# Tuning an antibody Fv against a bacterial thioredoxin family protein

The target is a thioredoxin family protein from Gammaproteobacteria, possibly just one domain of it.

Target sequence: MSACNTGIDPALPVLEVRLVGRGEDAMRMEKRLSCAGRALGVNIKIDWKMERQDAPRVYVDDKLVIDRLLETTEIERMLKPWLGAARMSKSG

Starting Fv: VH: EVQLQESGPSLVKPSQTLSLTCSVTGDSITSGLWNWIRKFPGNKLEYMGYINSSGRTRYNPSLESRISITRDTSKNQYYLQLNSVTTEDTATYFCARTLGNKPFDYWGQGTTLTVSS VL: QAVVTQESALTTSPGETVTLTCRSSTGAVDDANGANWVQEKPDHLFTGLIGGTSNRVPGVPARFSGSLIGDKAALTITGAQTEDEAIYFCALLYLSLEVFGGGTKLTVL

Co-folded model of the target and the binder:
């Protein structure tokens, strides 16, 4: 297991996601989401709603995209069709 | 119990602006994602765009220079504005909801717009 | 530009199983494309059937199922009924927007 680079690059657009869930799986998903952004060429901005769920859920623009804990590479695949929702941050 | 209903003119002249309203009951437009879709003569559907629960919008690139989707949360309504219409914009216009991973689960009845001089 | 392709027409009989397909010009369809299926009956009566490839909308009869078959998304009607005669559209996700196929006219004779 190698650590990913989660630093913010202000030159990259921001993909906003909402993570719903709490506990260990949600914490793992939050870290994996941050890592997936690097491979996708975006900064991932996570709005984390720490509510009880049977599995972590990830939404983009209120559409449910991921409904379970996934490995980082699968998160990248699932988010790739959503790159059109990423926007450049002025205050970035 | 969720209901969507389109309203607006049935006839618009070329170069004018089309304005349509989607009235929503049984759900709040600050929850979910709210779509505009049109059906052309000949049964072709075109996805036009959406407004999400926080007011963010995305538009079909083919329409991006002419389209605007807005809302009024106090009236629980969202709107379509399409500028500079031509006869090619003649279609039946629908509003529809996306909730979670169930896109287009509720639709309005559609409103037919004819663009004619 | 992504093009989504469906059969233009299919004919089946009551009680038979029929499968409608949805193909992408950009490559194999997978669950990231989140295939959606909608039914249109006369007088512009649209009903959502399937979202996210396989998730049935509440209230949709169990004979409707969604899946991936090979490199395509599929809508299967197991035991077709005469009221299933309709136009069926699929939609696939590209660049945060849905792209509809041309629709399949299903005739049940």
């Amino acid at each position: 297991m190698s650590a990913c680079n989660t630093g913010i690059d202000p030159a990259l657009p921001v993909l906003e996601v909402r993570l719903v869930g709490r506990g260990e799986d949600a914490m793992r998903m939050e870290k994996r989401l941050s890592c997936a952004g690097r491979a996708l060429g975006v900064n991932i901005k996570i709005d984390w709603k720490m509510e009880r769920q049977d599995a972590p859920r990830v939404y983009v623009d209120d559409k449910l995209v991921i409904d379970r804990l996934l490995e980082t590479t699968e998160i990248e695949r699932m988010l790739k069709p959503w790159l059109g929702a990423a926007r450049m941050s002025k205050s970035g | 119990e969720v209901q969507l209903q389109e309203s607006g003119p049935s006839l618009v002249k070329p170069s004018q602006t089309l304005s349509l309203t989607c009235s929503v009951t049984g759900d709040s437009i600050t929850s979910g994602l709210w779509n505009w879709i049109r059906k052309f003569p000949g049964n072709k559907l075109e996805y036009m765009g959406y407004i999400n629960s926080s007011g963010r919008t995305r538009y079909n690139p083919s329409l991006e220079s002419r389209i605007s989707i807005t809302r009024d949360t106090s009236k629980n309504q969202y709107y379509l504005q399409l500028n500079s219409v031509t006869t090619e914009d003649t279609a039946t216009y629908f509003c529809a909801r996306t909730l979670g991973n169930k896109p287009f689960d509720y639709w309005g009845q559609g409103t037919t717009l004819t663009v004619s001089s | 530009q992504a093009v989504v392709t469906q059969e233009s027409a299919l004919t089946t009989s009551p009680g038979e199983t029929v499968t409608l397909t949805c193909r992408s010009s950009t490559g194999a369809v997978d669950d990231a494309n989140g295939a959606n299926w909608v039914q249109e009956k006369p007088d512009h009566l649209f009903t959502g059937l399937i979202g996210g490839t396989s998730n049935r909308v509440p209230g949709v009869p169990a004979r409707f199922s969604g899946s991936l078959i090979g490199d395509k998304a599929a809508l299967t009607i197991t035991g077709a009924q005469t009221e299933d005669e309709a136009i069926y559209f699929c939609a696939l996700l590209y660049l945060s927007l849905e792209v509809f196929g041309g629709g399949t006219k299903l005739t049940v004779l």

The site has a polar side, where the Asp61–Asp62 loop leads into a strand bearing Lys63 and Leu64, and a helical side running from Arg77 to Ala85, with Arg87 just beyond. Numbering is sequential along each chain. Binder residues are marked VH or VL, and all others are the target's. Every structure and outcome here is computed, not measured.

## 1. VH L33V/VL S96R

VH Leu33 rests against Asp61, while VL Ser96 makes a backbone hydrogen bond with Pro81 and lies against Trp82, Gly84 and Ala85. The pair is predicted to be damaging. VH Val33 now meets Asp62 and Lys63, but VL Arg96 finds no lasting partner, and neighbouring VL Leu95 loses its backbone bond to Pro81. Arginine may be too long to sit against this helix, though neither edit is isolated.

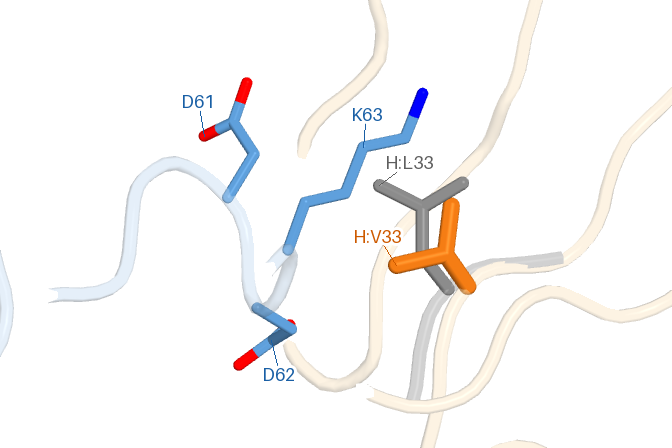
VH L33V beside Asp61, Asp62 and Lys63, with the old side chain gray, the new one orange and target residues blue. In every panel, a dashed line is a polar contact in that particular model; the text goes by what most predictions agree on, which may be fewer bonds.

## 2. VL D31I/S96L

Both edits replace polar residues with hydrophobic ones. VL Asp31 forms a salt bridge with Arg77 and touches Met78, and VL Ser96 lines the helix from Pro81 onward. By the model, this candidate is far less likely to bind. No reliable complex emerges. Losing the charge pair or crowding the helix could each be responsible.

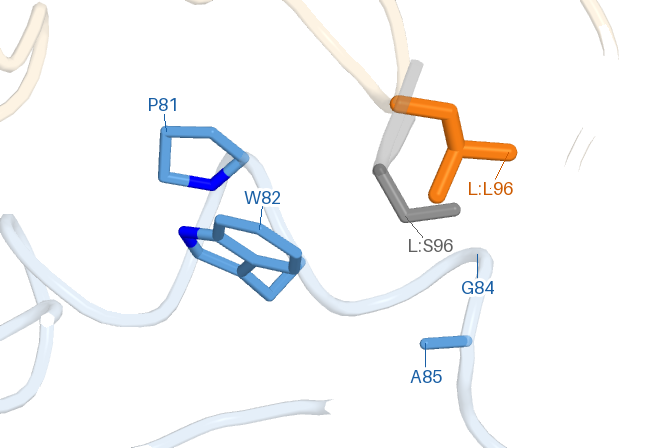
VL S96L with Pro81, Trp82, Gly84 and Ala85.

## 3. VH L33W/VL A32G

Tryptophan replaces the leucine next to Asp61, and glycine removes the methyl group of VL Ala32, which contacts Met78 and Pro81. The change is predicted to be severely damaging, and the Fv cannot be placed with confidence. Plausibly the indole is too large, or the glycine gives up useful packing and loosens its loop.

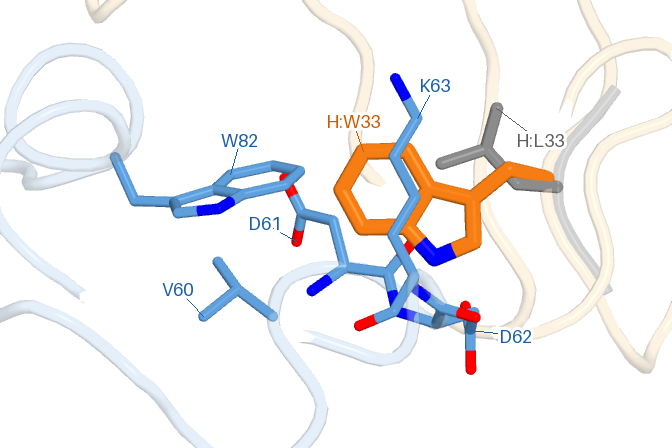
VH L33W, overlaid on the earlier pose, near Asp61, Asp62, Lys63 and Trp82.

## 4. VH L33P

The leucine against Asp61 becomes proline. This edit is predicted to be advantageous and is carried forward. VH Pro33 nestles against Asp62 and Lys63, and VH Tyr50 also reaches Lys63. The gain comes despite losing the VL Glu98 salt bridge and VH Thr98 contact with Lys63, and the VH Asn52 hydrogen bond to Asp62. Valine reached the same target residues, so proline's contribution may include stiffening CDR-H1 as well as a compact fit.

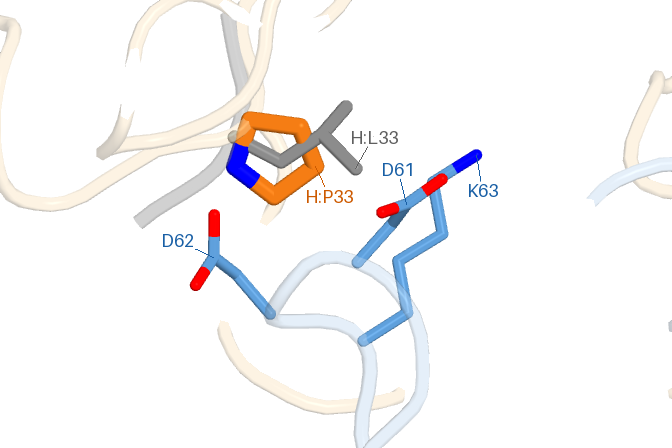
VH L33P with Asp61, Asp62 and Lys63.

## 5. VH T57V/VL L93V

VH Thr57 bonds to Arg87 through its backbone, and VL Leu93 sits on Pro81 and Trp82. The candidate is more likely to bind, by the model, and both edits join VH Pro33 in the best design so far. The valines keep the old contacts, while VL Ser96 gains hydrogen bonds to the backbone of Trp82 and Ala85. A shorter side chain at VL 93 may let CDR-L3 settle closer, but the credit cannot be divided.

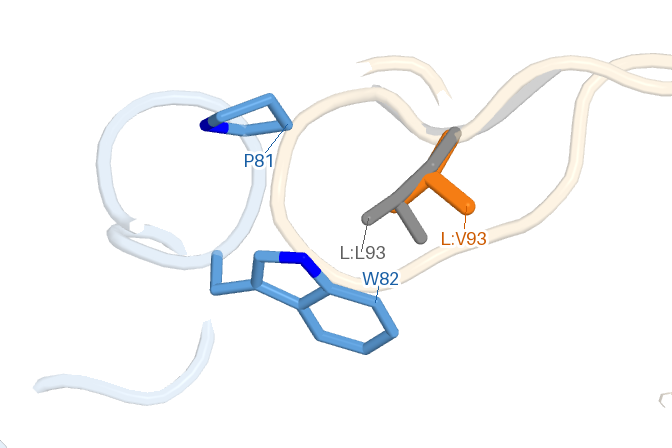
VL L93V against Pro81 and Trp82.

## 6. VH P33K/VL Y94F

Lysine replaces the proline against Asp62 and Lys63, and VL Tyr94, which only grazes Pro81, loses its hydroxyl. Together they are predicted to be highly damaging, leaving no dependable binding mode. The lysine is the likelier cause, since it alters a close contact while the tyrosine is peripheral.

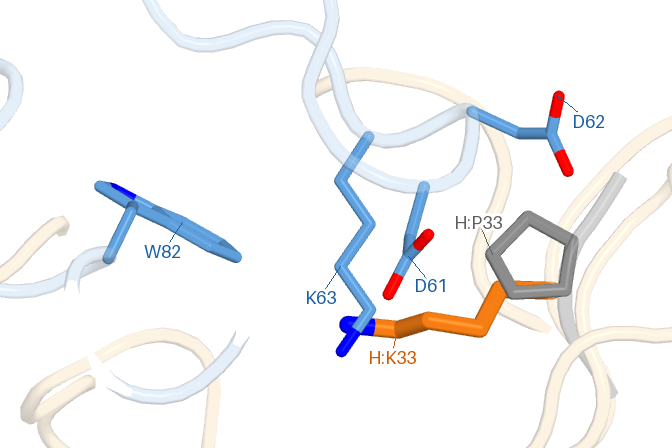
VH P33K, superposed on the earlier pose, with Asp61, Asp62, Lys63 and Trp82.

## 7. VH G100V/VL N33W

VH Gly100 pairs backbone to backbone with Leu64, and VL Asn33 just brushes Pro81. Enlarging both makes binding less likely, by the model. Neither new residue holds a consistent contact, the Leu64 bond disappears, and VL Ser96 loses its bonds to Trp82 and Ala85. Branched valine may hinder the backbone pairing, or the tryptophan may disturb the fit on the helix.

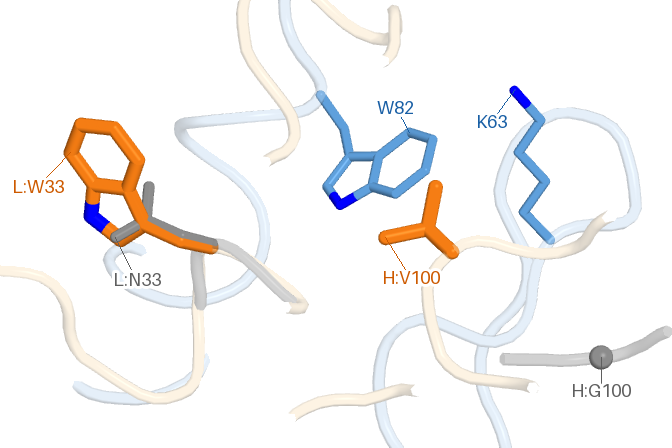
VH G100V/VL N33W near Lys63 and Trp82, with the old binder overlaid on the new pose.

## 8. VH Y50W/VL V93F

VH Tyr50 hydrogen-bonds to Asp61 and lies against it and Lys63, while VL Val93 covers Pro81 and Trp82. The prediction for these larger aromatics is severely damaging, with no trustworthy pose. Tryptophan lacks the hydroxyl suited to Asp61, and phenylalanine may overfill the space by the helix. Either could explain the result.

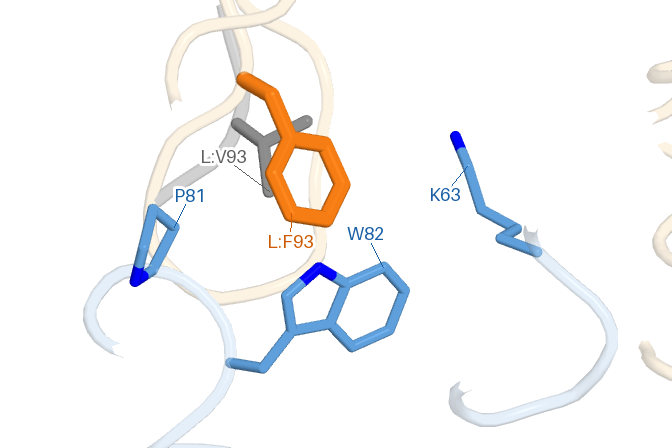
VL V93F with Lys63, Pro81 and Trp82.

## 9. VH N52K/S53M

These edits face the acidic loop, where VH Asn52 hydrogen-bonds to Asp61 and VH Ser53 to Asp62. The model makes this candidate much less likely to bind. VH Lys52 forms a salt bridge with Asp61 but comes close to the like-charged Arg87, and VH Val57 loses its bond to that arginine. VH Met53 keeps the backbone bond to Asp62 but has no hydroxyl to offer. The new charge pair apparently cannot offset these costs.

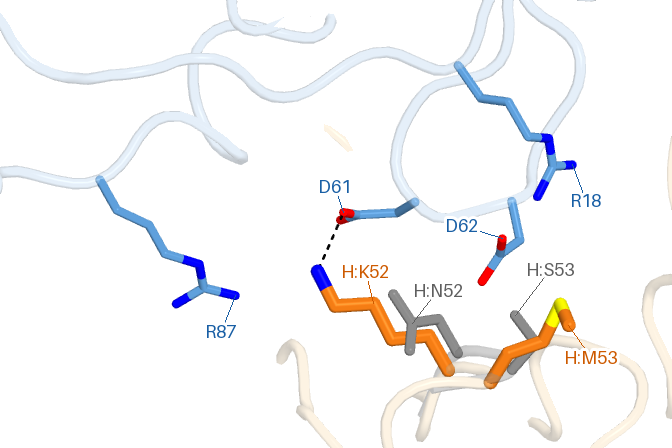
VH N52K/S53M among Arg18, Asp61, Asp62 and Arg87.

## 10. VH P33K

Here lysine alone replaces the proline beside Asp62 and Lys63. It is predicted to be highly damaging, with no credible complex, so this edit is enough to account for candidate 6. Nearby aspartates might seem inviting, but a long, flexible cation probably fits poorly next to Lys63.

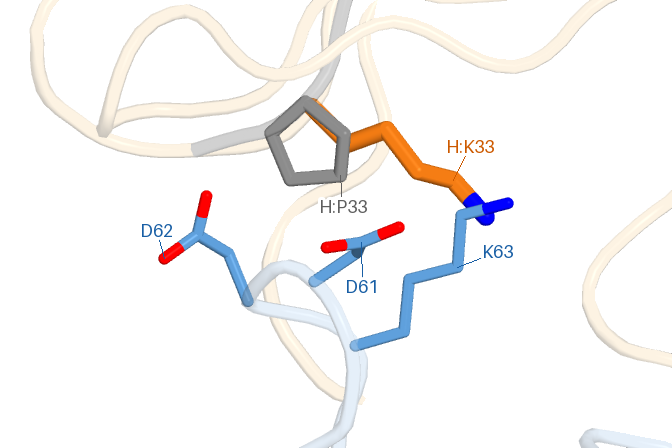
VH P33K, placed on the earlier pose, beside Asp61, Asp62 and Lys63.

## 11. VH G100S/VL Y94H

Serine replaces the glycine that pairs with Leu64, and histidine replaces the tyrosine at the edge of Pro81. The pair is predicted to be tolerated, with no real gain, and is not kept. VH Ser100 preserves the backbone bond and VL His94 stays peripheral, although VL Ala32 loses a contact it had with Arg77. A small, unbranched side chain seems compatible with the strand pairing.

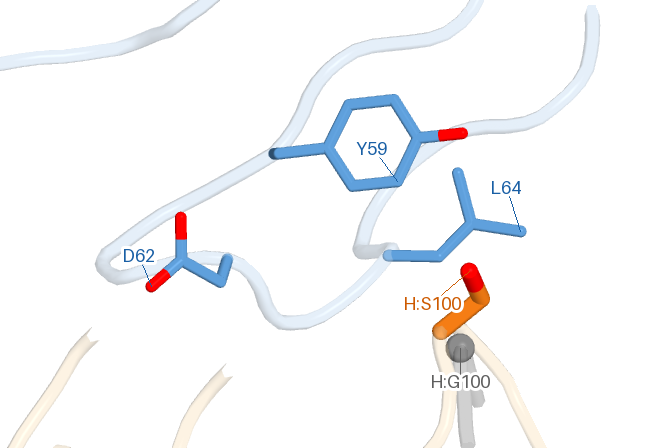
VH G100S with Tyr59, Asp62 and Leu64.

## 12. VH Y50N/VL L95Y

VH Tyr50 spans Asp61 and Lys63, and VL Leu95 touches Gly84 while bonding to the backbone of Pro81. With the first shrunk and the second enlarged, modelled binding is far less likely and the docking is unresolved. Asparagine probably lacks the tyrosine's reach, and the new ring may crowd the helix, but the two effects cannot be separated.

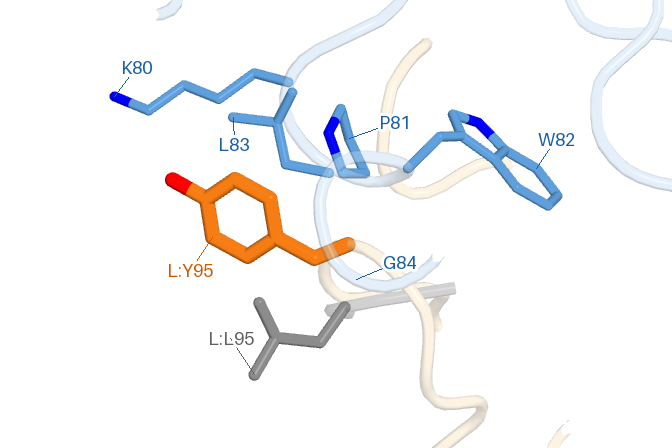
VL L95Y, overlaid on the earlier pose, along Lys80 to Gly84.

## 13. VH P33H/R58T

VH Pro33 contacts Asp62 and Lys63, and VH Arg58 lies on Gly84, hydrogen-bonding to its backbone. These edits are predicted to be severely damaging, and no convincing arrangement is found. Histidine fits the pattern of bulky residues faring poorly at VH 33, though threonine is also likely too short to reach Gly84.

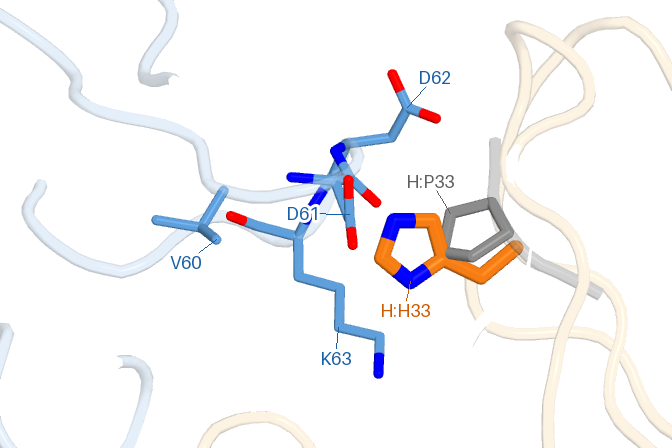
VH P33H, set on the earlier pose, with Val60, Asp61, Asp62 and Lys63.

## 14. VL D30W

VL Asp30 forms a salt bridge with Arg77. Tryptophan here leaves the Fv less likely to bind, by the model. The indole lies against Arg77, but the charge pair is gone, as are the contacts of VL Asp31 with Met78 and VL Ala32 with Arg77. A new backbone bond from VL Ser96 to Lys63 does not compensate. Arg77 appears better served by a small acid.

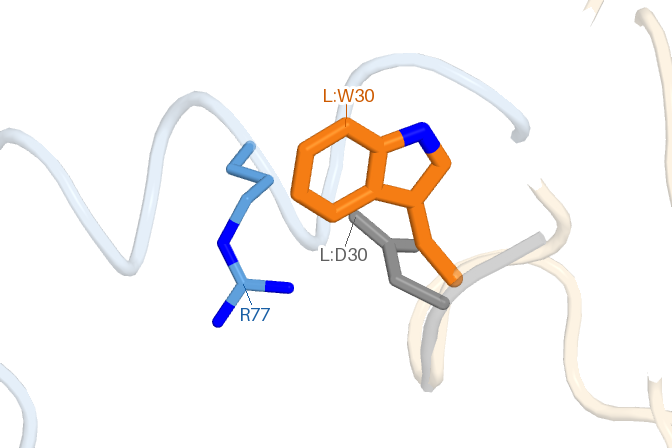
VL D30W beside Arg77.

## 15. VL S96N

VL Ser96 hugs the helix, bonding to the backbone of Pro81, Trp82 and Ala85. Even this modest enlargement is predicted to be damaging. VL Asn96 keeps the packing and the Pro81 bond, and gains a hydrogen bond to Asp61, but gives up those to Trp82 and Ala85. Serine's short hydroxyl seems well matched to the exposed backbone at the helix end.

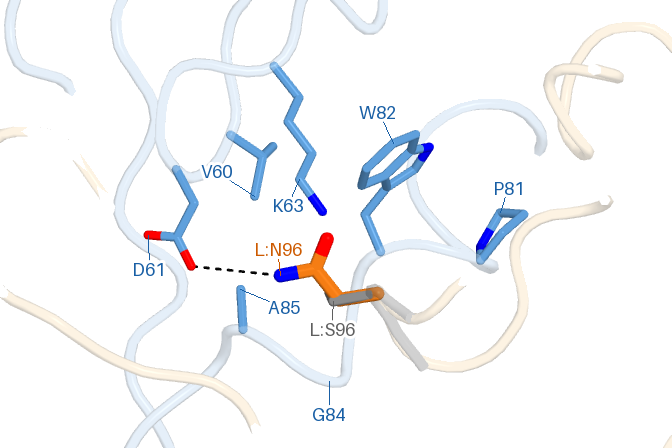
VL S96N with Asp61, Lys63, Pro81, Trp82, Gly84 and Ala85.

## 16. VH R56E

In the best design so far, VH Arg56 forms salt bridges with Glu16 and Asp61 while lying against the like-charged Arg87. Reversing its charge makes binding much less likely, by the model. VH Glu56 has no stable partner, the Fv shifts, and VL Ser96 loses its bonds to Trp82 and Ala85. Attraction to the acids probably matters more than repulsion from Arg87.

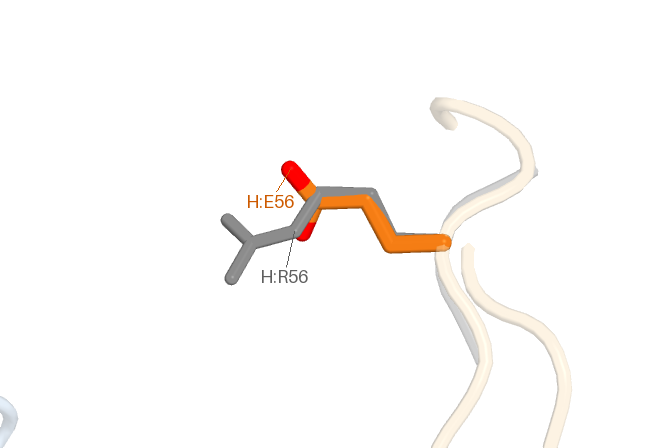
VH R56E with the old binder overlaid on the new pose and no target residue near enough to draw.

## 17. VH N52R

Arginine replaces the asparagine that touches and hydrogen-bonds to Asp61. The edit is predicted to be damaging, even though VH Arg52 forms salt bridges with Glu16 and Asp61. The contacts alone do not explain this. VH Arg56 already serves both acids, so another long cation may be redundant or crowded, which would also fit the lysine in candidate 9.

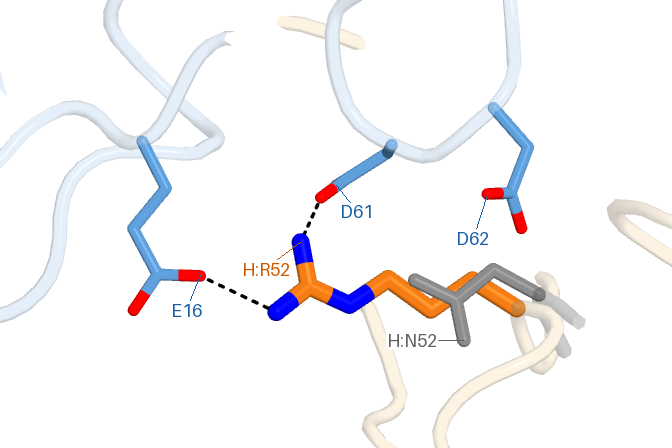
VH N52R with Glu16, Asp61 and Asp62.

## 18. VL V93I

VL Val93, resting on Pro81 and Trp82, grows by one carbon. The edit is predicted to be tolerated but offers no improvement, so valine stays. VL Ile93 makes the same contacts, suggesting that either beta-branched hydrophobe suits this patch.

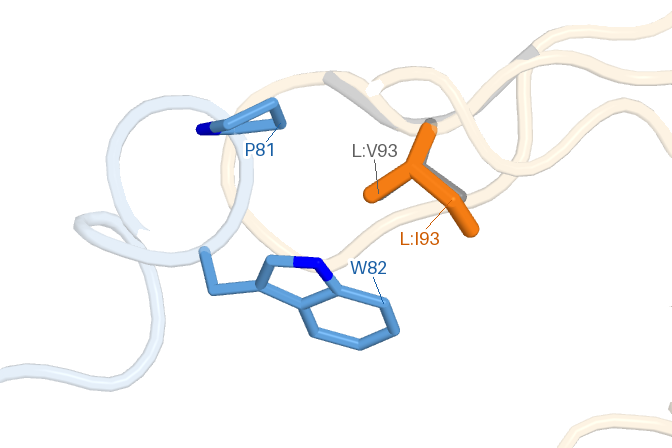
VL V93I against Pro81 and Trp82.

## What this target wants

The best design overall is candidate 5, carrying VH L33P/T57V and VL L93V. By the model it is far more likely to bind than the starting Fv, although confidence in its interface is only moderate.

Final Fv: VH: EVQLQESGPSLVKPSQTLSLTCSVTGDSITSGPWNWIRKFPGNKLEYMGYINSSGRVRYNPSLESRISITRDTSKNQYYLQLNSVTTEDTATYFCARTLGNKPFDYWGQGTTLTVSS VL: QAVVTQESALTTSPGETVTLTCRSSTGAVDDANGANWVQEKPDHLFTGLIGGTSNRVPGVPARFSGSLIGDKAALTITGAQTEDEAIYFCALVYLSLEVFGGGTKLTVL

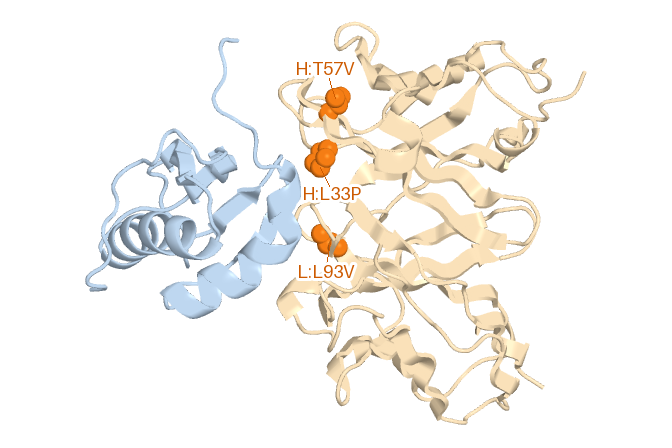
The final complex, with the target pale blue, the binder pale orange and the side chains changed from the start as orange spheres.

On the polar side, the predictions favor compact proline at VH 33 against Asp62 and Lys63, and a positive VH Arg56 for Glu16 and Asp61. VH Tyr50, Asn52 and Ser53 supply neutral hydrogen-bonding groups to the aspartates, while glycine or serine at VH 100 preserves the backbone pairing with Leu64.

On the helix, they favor acidic VL Asp30 and Asp31 facing Arg77, with the latter also reaching Arg68. Valine or isoleucine at VL 93 suits Pro81 and Trp82, and serine at VL 96 suits the backbone of the helix end. VL Ala32, VL Leu95 and VH Arg58 add further contacts, though like several of these residues they were changed only in pairs.

The predictions argue against large side chains at VH 33, anything bigger than serine at VL 96, long cations at VH 52, and giving up the charge pairs at VH 56 or VL 30. A close fit of small side chains appears to serve this site better than added bulk or extra salt bridges.